The target was a ferritin-like domain-containing protein from Ferrovibrio.

Target sequence: MANESLHDLLVADLQYLYFADRQLKKAFPKFARAATSDSLKRLCEEGVEYTAERLERLETVFDALDVNPRAKTSHGMKGLIEEARQVAEKDLASGVKDAALLAAIQRISHYGIASYGTAAAYADAVGEKKAARILAKSLREKKEADEEMTEMAETEINPAALEGEDEEYE

Starting nanobody, numbered sequentially along its chain: QVQLVESGGGLVRTGGSLRLSCAASGSILSSNNVKWYRQAPGLQREWIATIFKGGSTNYASSVEGRFTGSRENEETVYLYLNNLEPEDTAVYYCEVYIYSESRAYWGQGTQVTVSS

Folding the sequences together gives this model.
Amino acid sequence: MANESLHDLLVADLQYLYFADRQLKKAFPKFARAATSDSLKRLCEEGVEYTAERLERLETVFDALDVNPRAKTSHGMKGLIEEARQVAEKDLASGVKDAALLAAIQRISHYGIASYGTAAAYADAVGEKKAARILAKSLREKKEADEEMTEMAETEINPAALEGEDEEYE
Amino acid sequence: QVQLVESGGGLVRTGGSLRLSCAASGSILSSNNVKWYRQAPGLQREWIATIFKGGSTNYASSVEGRFTGSRENEETVYLYLNNLEPEDTAVYYCEVYIYSESRAYWGQGTQVTVSS
Repeated sequence: MANESLHDLLVADLQYLYFADRQLKKAFPKFARAATSDSLKRLCEEGVEYTAERLERLETVFDALDVNPRAKTSHGMKGLIEEARQVAEKDLASGVKDAALLAAIQRISHYGIASYGTAAAYADAVGEKKAARILAKSLREKKEADEEMTEMAETEINPAALEGEDEEYE
Repeated sequence: QVQLVESGGGLVRTGGSLRLSCAASGSILSSNNVKWYRQAPGLQREWIATIFKGGSTNYASSVEGRFTGSRENEETVYLYLNNLEPEDTAVYYCEVYIYSESRAYWGQGTQVTVSS
């Protein structure tokens, strides 16, 4: 009976997103402490606030659907967050560690892009227009953050990791 | 040299409104995310809004629903402050981070004072 409708799929996906963003909000402070680059630290610190706003939006969406907000463990998201946490804990050279951490955070972001996009499309299809607009806002924000992470990687973080490797061989 | 200039601050009563501007020449604002911060006396700078290159916006919970950011043109970004409260009294800054330089650029700030 559960998951027999598109509405049931929407609710399930929202519960997975609620789990993911709750875990990510808790994890970002650790990522910030592990990062060396000022820009990556700021990304992680701001990530706490951006994630808090997304969680408030998710609670508004649950209210609009007359569903109690509940987290449901997503194995995929749990795995991606755990990989980022493991990178944060590794004893790596700072430039290489920053590159690995940014990549892990970006993978988490892409899973979120897919999941918010799917949820927004489900909400639109079932006529929940308020929910669809709210989810689409979170989706757009994650896509813009993804573009920012790519620019950070290509123009700052990865070049710095290469330079650090050369300078450390003395 | 990147130079950002904030303007539009002033003294306003509780419940009042202001429009802040962030100006920079060339494509600095259009090519980058623009962030707004504020700093009340004796406190750390507080992030309050991000206006993304693509036009999306995100806000701190303390200002959500009251403040609205928008891009006016290539050289100007606005922050509309509505329903102001005494707790909003602060110097307001806009900021752009240039990743290829690993550097943040800040304006000098504009004072907002909200009286009871």

Binding was never measured, and every structure and outcome described here is a computed prediction.

The first round made T50H in the binder's CDR2, where threonine had hydrogen-bonded to target Y50. Predicted affinity was essentially unchanged, and the starting design remained the running best. Histidine kept the bond and also packed against the tyrosine, an addition that apparently counted for little.

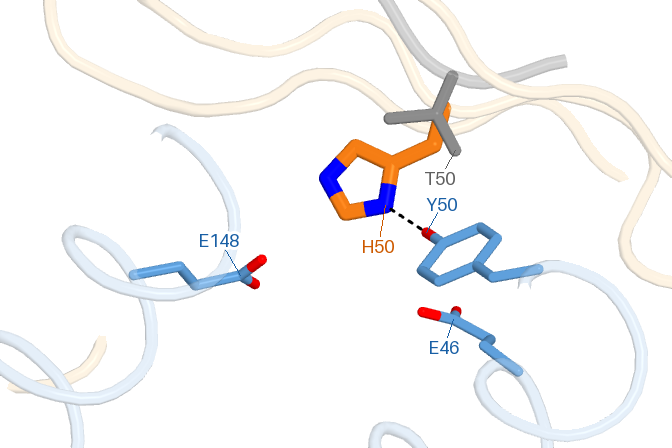
Binder T50H, with the old side chain in gray, the new one in orange, and target E46, Y50 and E148 in blue. Throughout, dashed lines are the polar contacts of just the one model drawn; only those that persist from model to model count as bonds in the text.

In round two, S102G removed a CDR3 side chain that lay against target E156 and hydrogen-bonded to it. The variant came out behind in the prediction. Glycine made no lasting contact, and binder Y99 also lost its packing on E156, suggesting that the serine helped hold this loop in place.

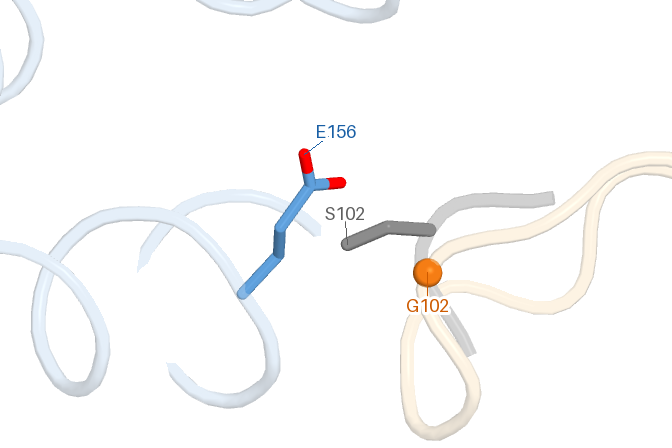
Binder S102G beside target E156.

Round three combined N33R/K35Y in CDR1. The asparagine had hydrogen-bonded to target E148, and the lysine had formed a salt bridge with target E46. A large predicted loss followed, and the binder could not be placed reliably. Losing the salt bridge or crowding position 33 could each have been responsible.

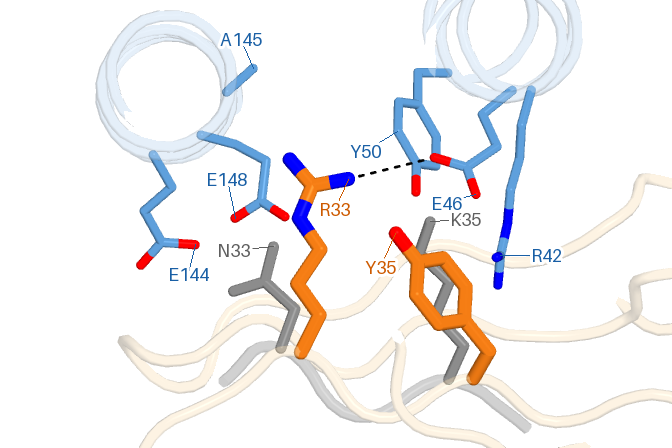
Binder N33R/K35Y among target residues including R42, E46 and E148.

Round four changed only the asparagine bonded to target E148, through N33S. Predicted affinity increased, making this the running best. Serine preserved the hydrogen bond, while binder F52 gained packing on target A145 and the backbone of binder S61 bonded to target E49. The shorter side chain may have let neighboring residues settle closer, although binder N58 gave up its packing on target E141.

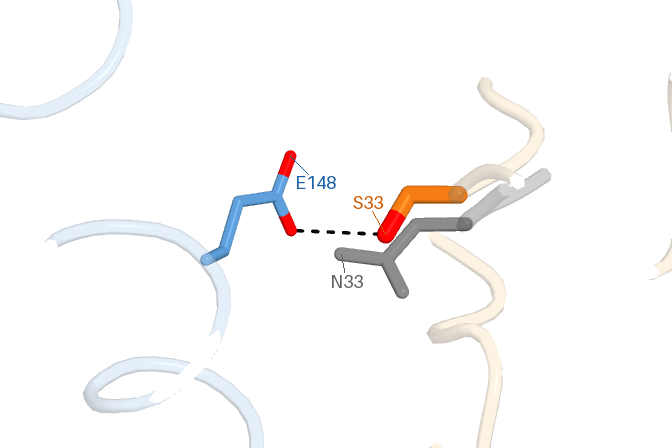
Binder N33S facing target E148.

Next came A104Y, at a CDR3 alanine that only grazed target R42. This variant fell far behind in the prediction. With no dependable model of the complex, the cause remained uncertain, though there may have been too little room for an aromatic ring.

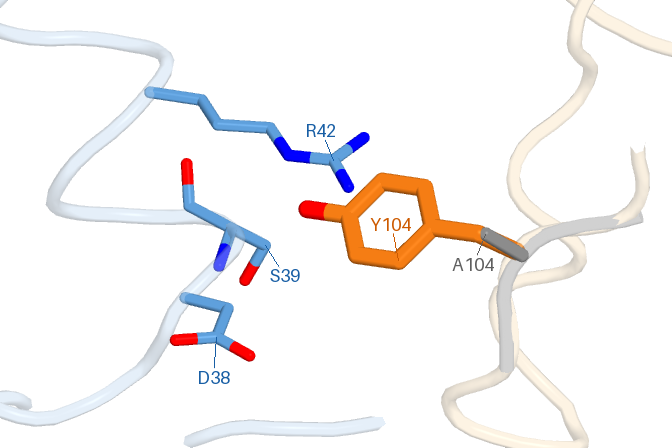
Binder A104Y, overlaid on the earlier design's pose, near target D38, S39 and R42.

Round six introduced K35R/T50H, replacing the lysine paired with target E46 and the threonine bonded to target Y50. The result was a predicted gain, and both mutations joined N33S in the running best. Arginine formed salt bridges with target E46 and E148 and packed against target R42 despite their like charges. Histidine hydrogen-bonded to target E46, Y50 and E148. Since T50H alone had been neutral in the starting design, the benefit probably came from the arginine or from a shared polar network around these glutamates.

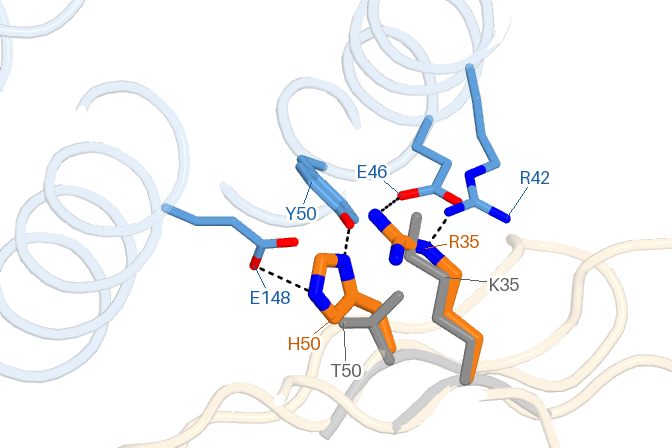
Binder K35R/T50H with target R42, E46, Y50 and E148.

In round seven, S33I replaced the serine that hydrogen-bonded to target E148. Predicted affinity decreased sharply. Isoleucine rested against the glutamate without bonding to it, and binder F52 lost its packing on target Y50 and E148. A branched hydrocarbon likely deprived the carboxylate of a polar partner while displacing CDR2.

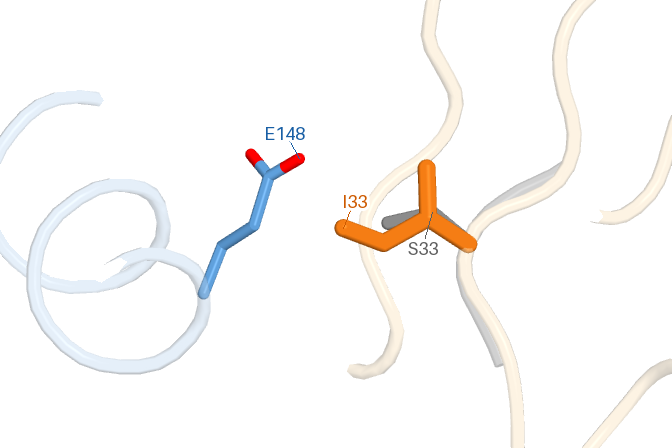
Binder S33I next to target E148.

Round eight, S33F/S56N, altered the same serine together with a CDR2 serine that touched target E141 and bonded to target E144 through both backbone and side chain. The variant was predicted to bind much more weakly. Phenylalanine merely packed on target E148, asparagine lay against target R140, and binder W47 and H50 lost their hydrogen bonds to target E46. The loss of polar partners for the glutamates plausibly explained the result, but the two mutations could not be judged separately.

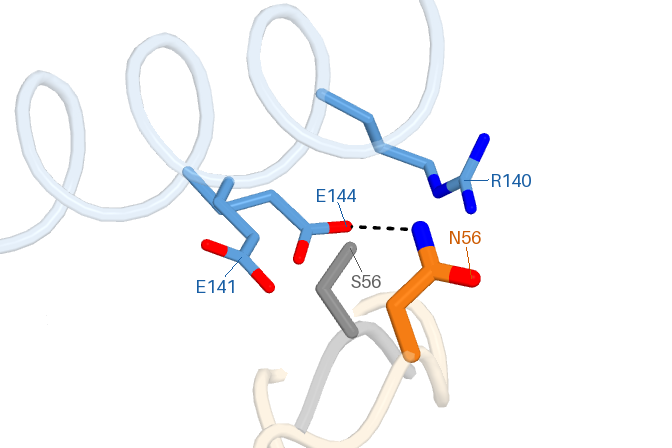
Binder S56N with target R140, E141 and E144.

With R35E, round nine reversed the charge of the arginine that bridged target E46 and E148. The predicted loss was large, and no credible binding arrangement emerged. A carboxylate placed between these glutamates would probably be repelled, whereas lysine and arginine had both supplied a complementary charge.

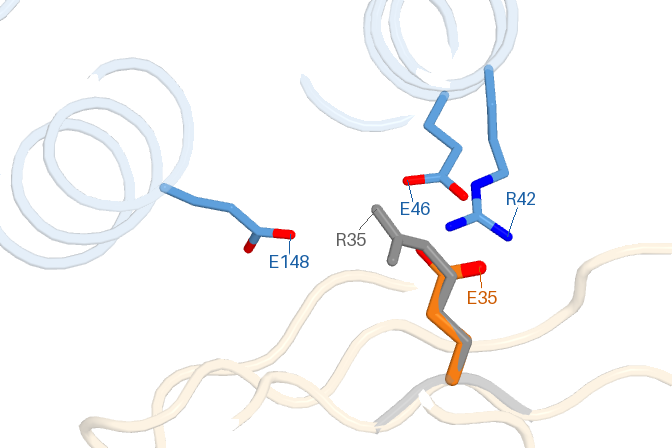
Binder R35E, overlaid on the earlier design's pose, with target R42, E46 and E148.

Round ten made T57I/N58W in CDR2. The threonine had only brushed target E53 and E141, while the asparagine hydrogen-bonded to both and packed on target Y50. The pair came out ahead in the prediction and was carried into the running best. Isoleucine scarcely met the target, but tryptophan spread across target L43, E46, Y50 and A145. Covering this partly nonpolar patch between helices may have outweighed the polar contacts given up, including the salt bridge from binder R35 to target E148. The contacts pointed toward the tryptophan, although neither mutation was tested alone.

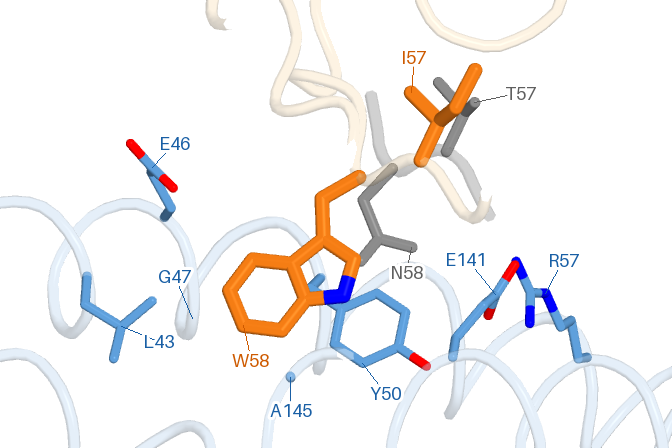
Binder T57I/N58W among target residues including L43, E46, Y50, E141 and A145.

In round eleven, R35K/W58N restored the starting residues in place of the arginine at target R42 and E46 and the tryptophan on that patch. Predicted affinity decreased. Lysine kept the salt bridge to E46 but no longer packed on R42, and asparagine reached only target Y50. Because binder I57 was retained, the result suggested that R35, W58 or both contributed, perhaps through their broader packing.

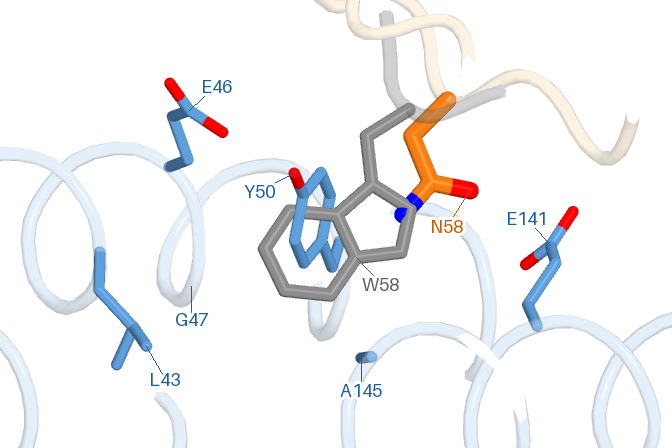
Binder W58N with target residues including L43, E46, Y50 and A145.

Round twelve tested F52R, at a CDR2 phenylalanine lying across target E144, A145 and E148. It came out far behind in the prediction. Arginine still packed on E144 and A145 and added a salt bridge to E148, yet binder W47 and H50 both lost packing on target E46. The flat ring seemed to support the surrounding fit in a way that a flexible cation could not, even on an acidic surface.

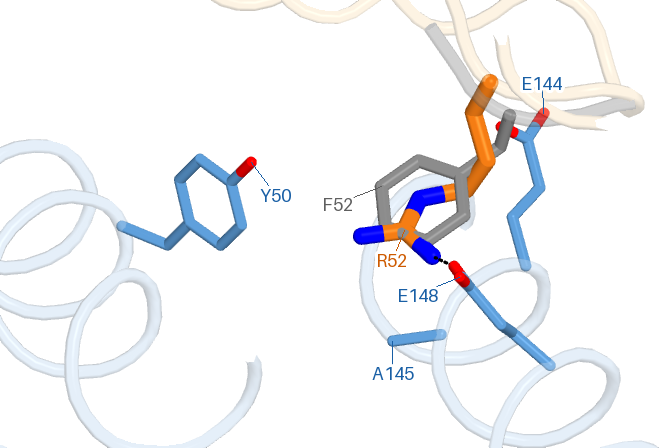
Binder F52R near target Y50, E144, A145 and E148.

Round thirteen, F52R/S56A, replaced that phenylalanine again and removed the serine hydroxyl bonded to target E144. Here too the predicted loss was large. Arginine made the same contacts as before, alanine kept the packing and backbone bond of the serine, and binder H50 lost its hold on target E46. F52R alone had been enough for a large loss, so the cost of S56A remained unclear.

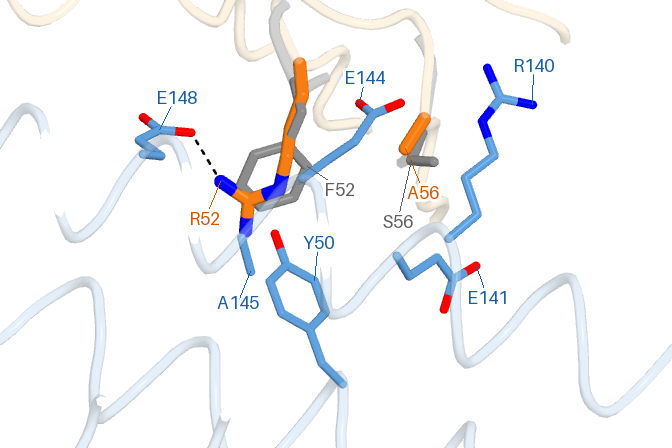
Binder F52R/S56A with target residues including E141, E144, A145 and E148.

In round fourteen, G54S/Y97L changed a CDR2 glycine in marginal contact with target E144 and a CDR3 tyrosine that packed on target S39 and E156, hydrogen-bonding to the latter. The variant was predicted to bind more weakly. Serine packed on E144, but the backbone bond from binder G55 to that glutamate disappeared, and leucine reached only S39. Either a disturbed CDR2 backbone or the missing link to E156 could have accounted for the decrease.

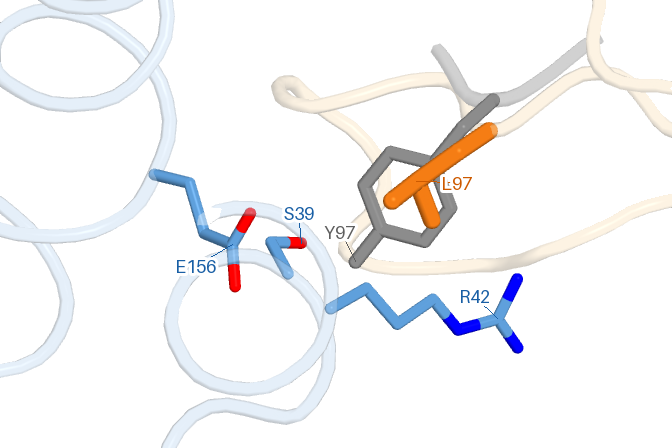
Binder Y97L beside target S39, R42 and E156.

Round fifteen brought Y59P/Y99T. Binder Y59 in CDR2 had hardly contacted target E49, whereas binder Y99 in CDR3 packed against target S39, E148, E151, M152 and E156 and hydrogen-bonded to E148. A predicted loss resulted. Proline stayed at the margin, and threonine made only a hydrogen bond to target T155. The missing aromatic surface was a likely cause, though proline may also have strained the backbone.

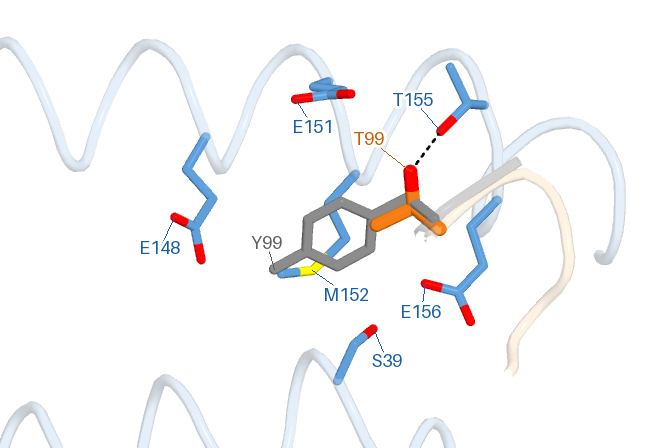
Binder Y99T with target S39, E148, E151, M152, T155 and E156.

Round sixteen, G54L/Y99F, revisited the glycine near target E144 and the tyrosine bonded to target E148. Predicted affinity decreased steeply. Leucine packed on E144, and phenylalanine retained the tyrosine's packing but lacked its hydrogen bond. These modest contact changes did not readily explain so large an effect. The hydroxyl may have mattered greatly, or the CDR2 turn may have needed glycine's conformational freedom.

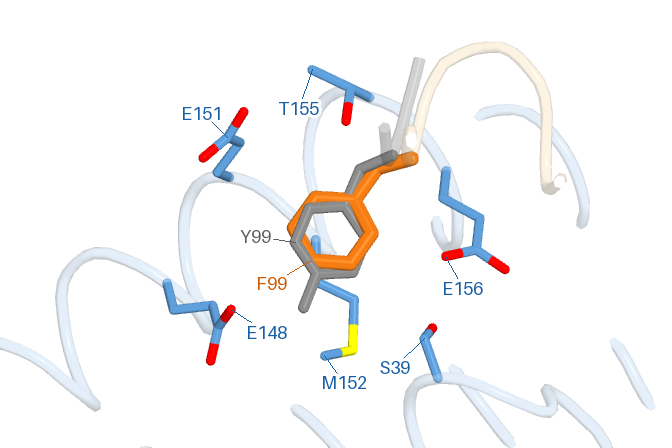
Binder Y99F amid target S39, E148, E151, M152, T155 and E156.

The best design overall was that of round ten, carrying N33S/K35R/T50H/T57I/N58W. It was predicted to bind far more tightly than the starting nanobody, with a confidently modelled interface.

Final sequence: QVQLVESGGGLVRTGGSLRLSCAASGSILSSNSVRWYRQAPGLQREWIAHIFKGGSIWYASSVEGRFTGSRENEETVYLYLNNLEPEDTAVYYCEVYIYSESRAYWGQGTQVTVSS

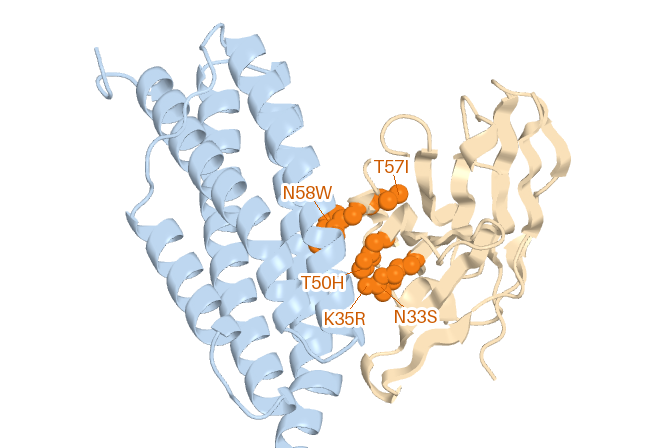
The final complex, with the target in pale blue, the binder in pale orange and the side chains that differ from the start as orange spheres.

On this glutamate-rich helical face, the predictions favored a binder that offered polar partners to target E46 and E148 and surrounded them with aromatic packing. The preferred polar core had a small hydrogen-bonding residue at binder position 33 and a positive charge at 35, best as arginine accompanied by H50. Binder F52, W58, Y97 and Y99 supplied the rings, although only F52 was tested alone. At the edges, the hydroxyls of binder S56 and S102 engaged target E144 and E156, respectively.

The predictions disfavored bulky side chains at binder positions 33 and 104, a negative charge at 35 and glycine at 102. Paired mutations also argued, less conclusively, against replacing binder G54 or either of those tyrosines. Positive charge was not favored everywhere: at binder position 52, a well-fitted ring was preferred to a new salt bridge.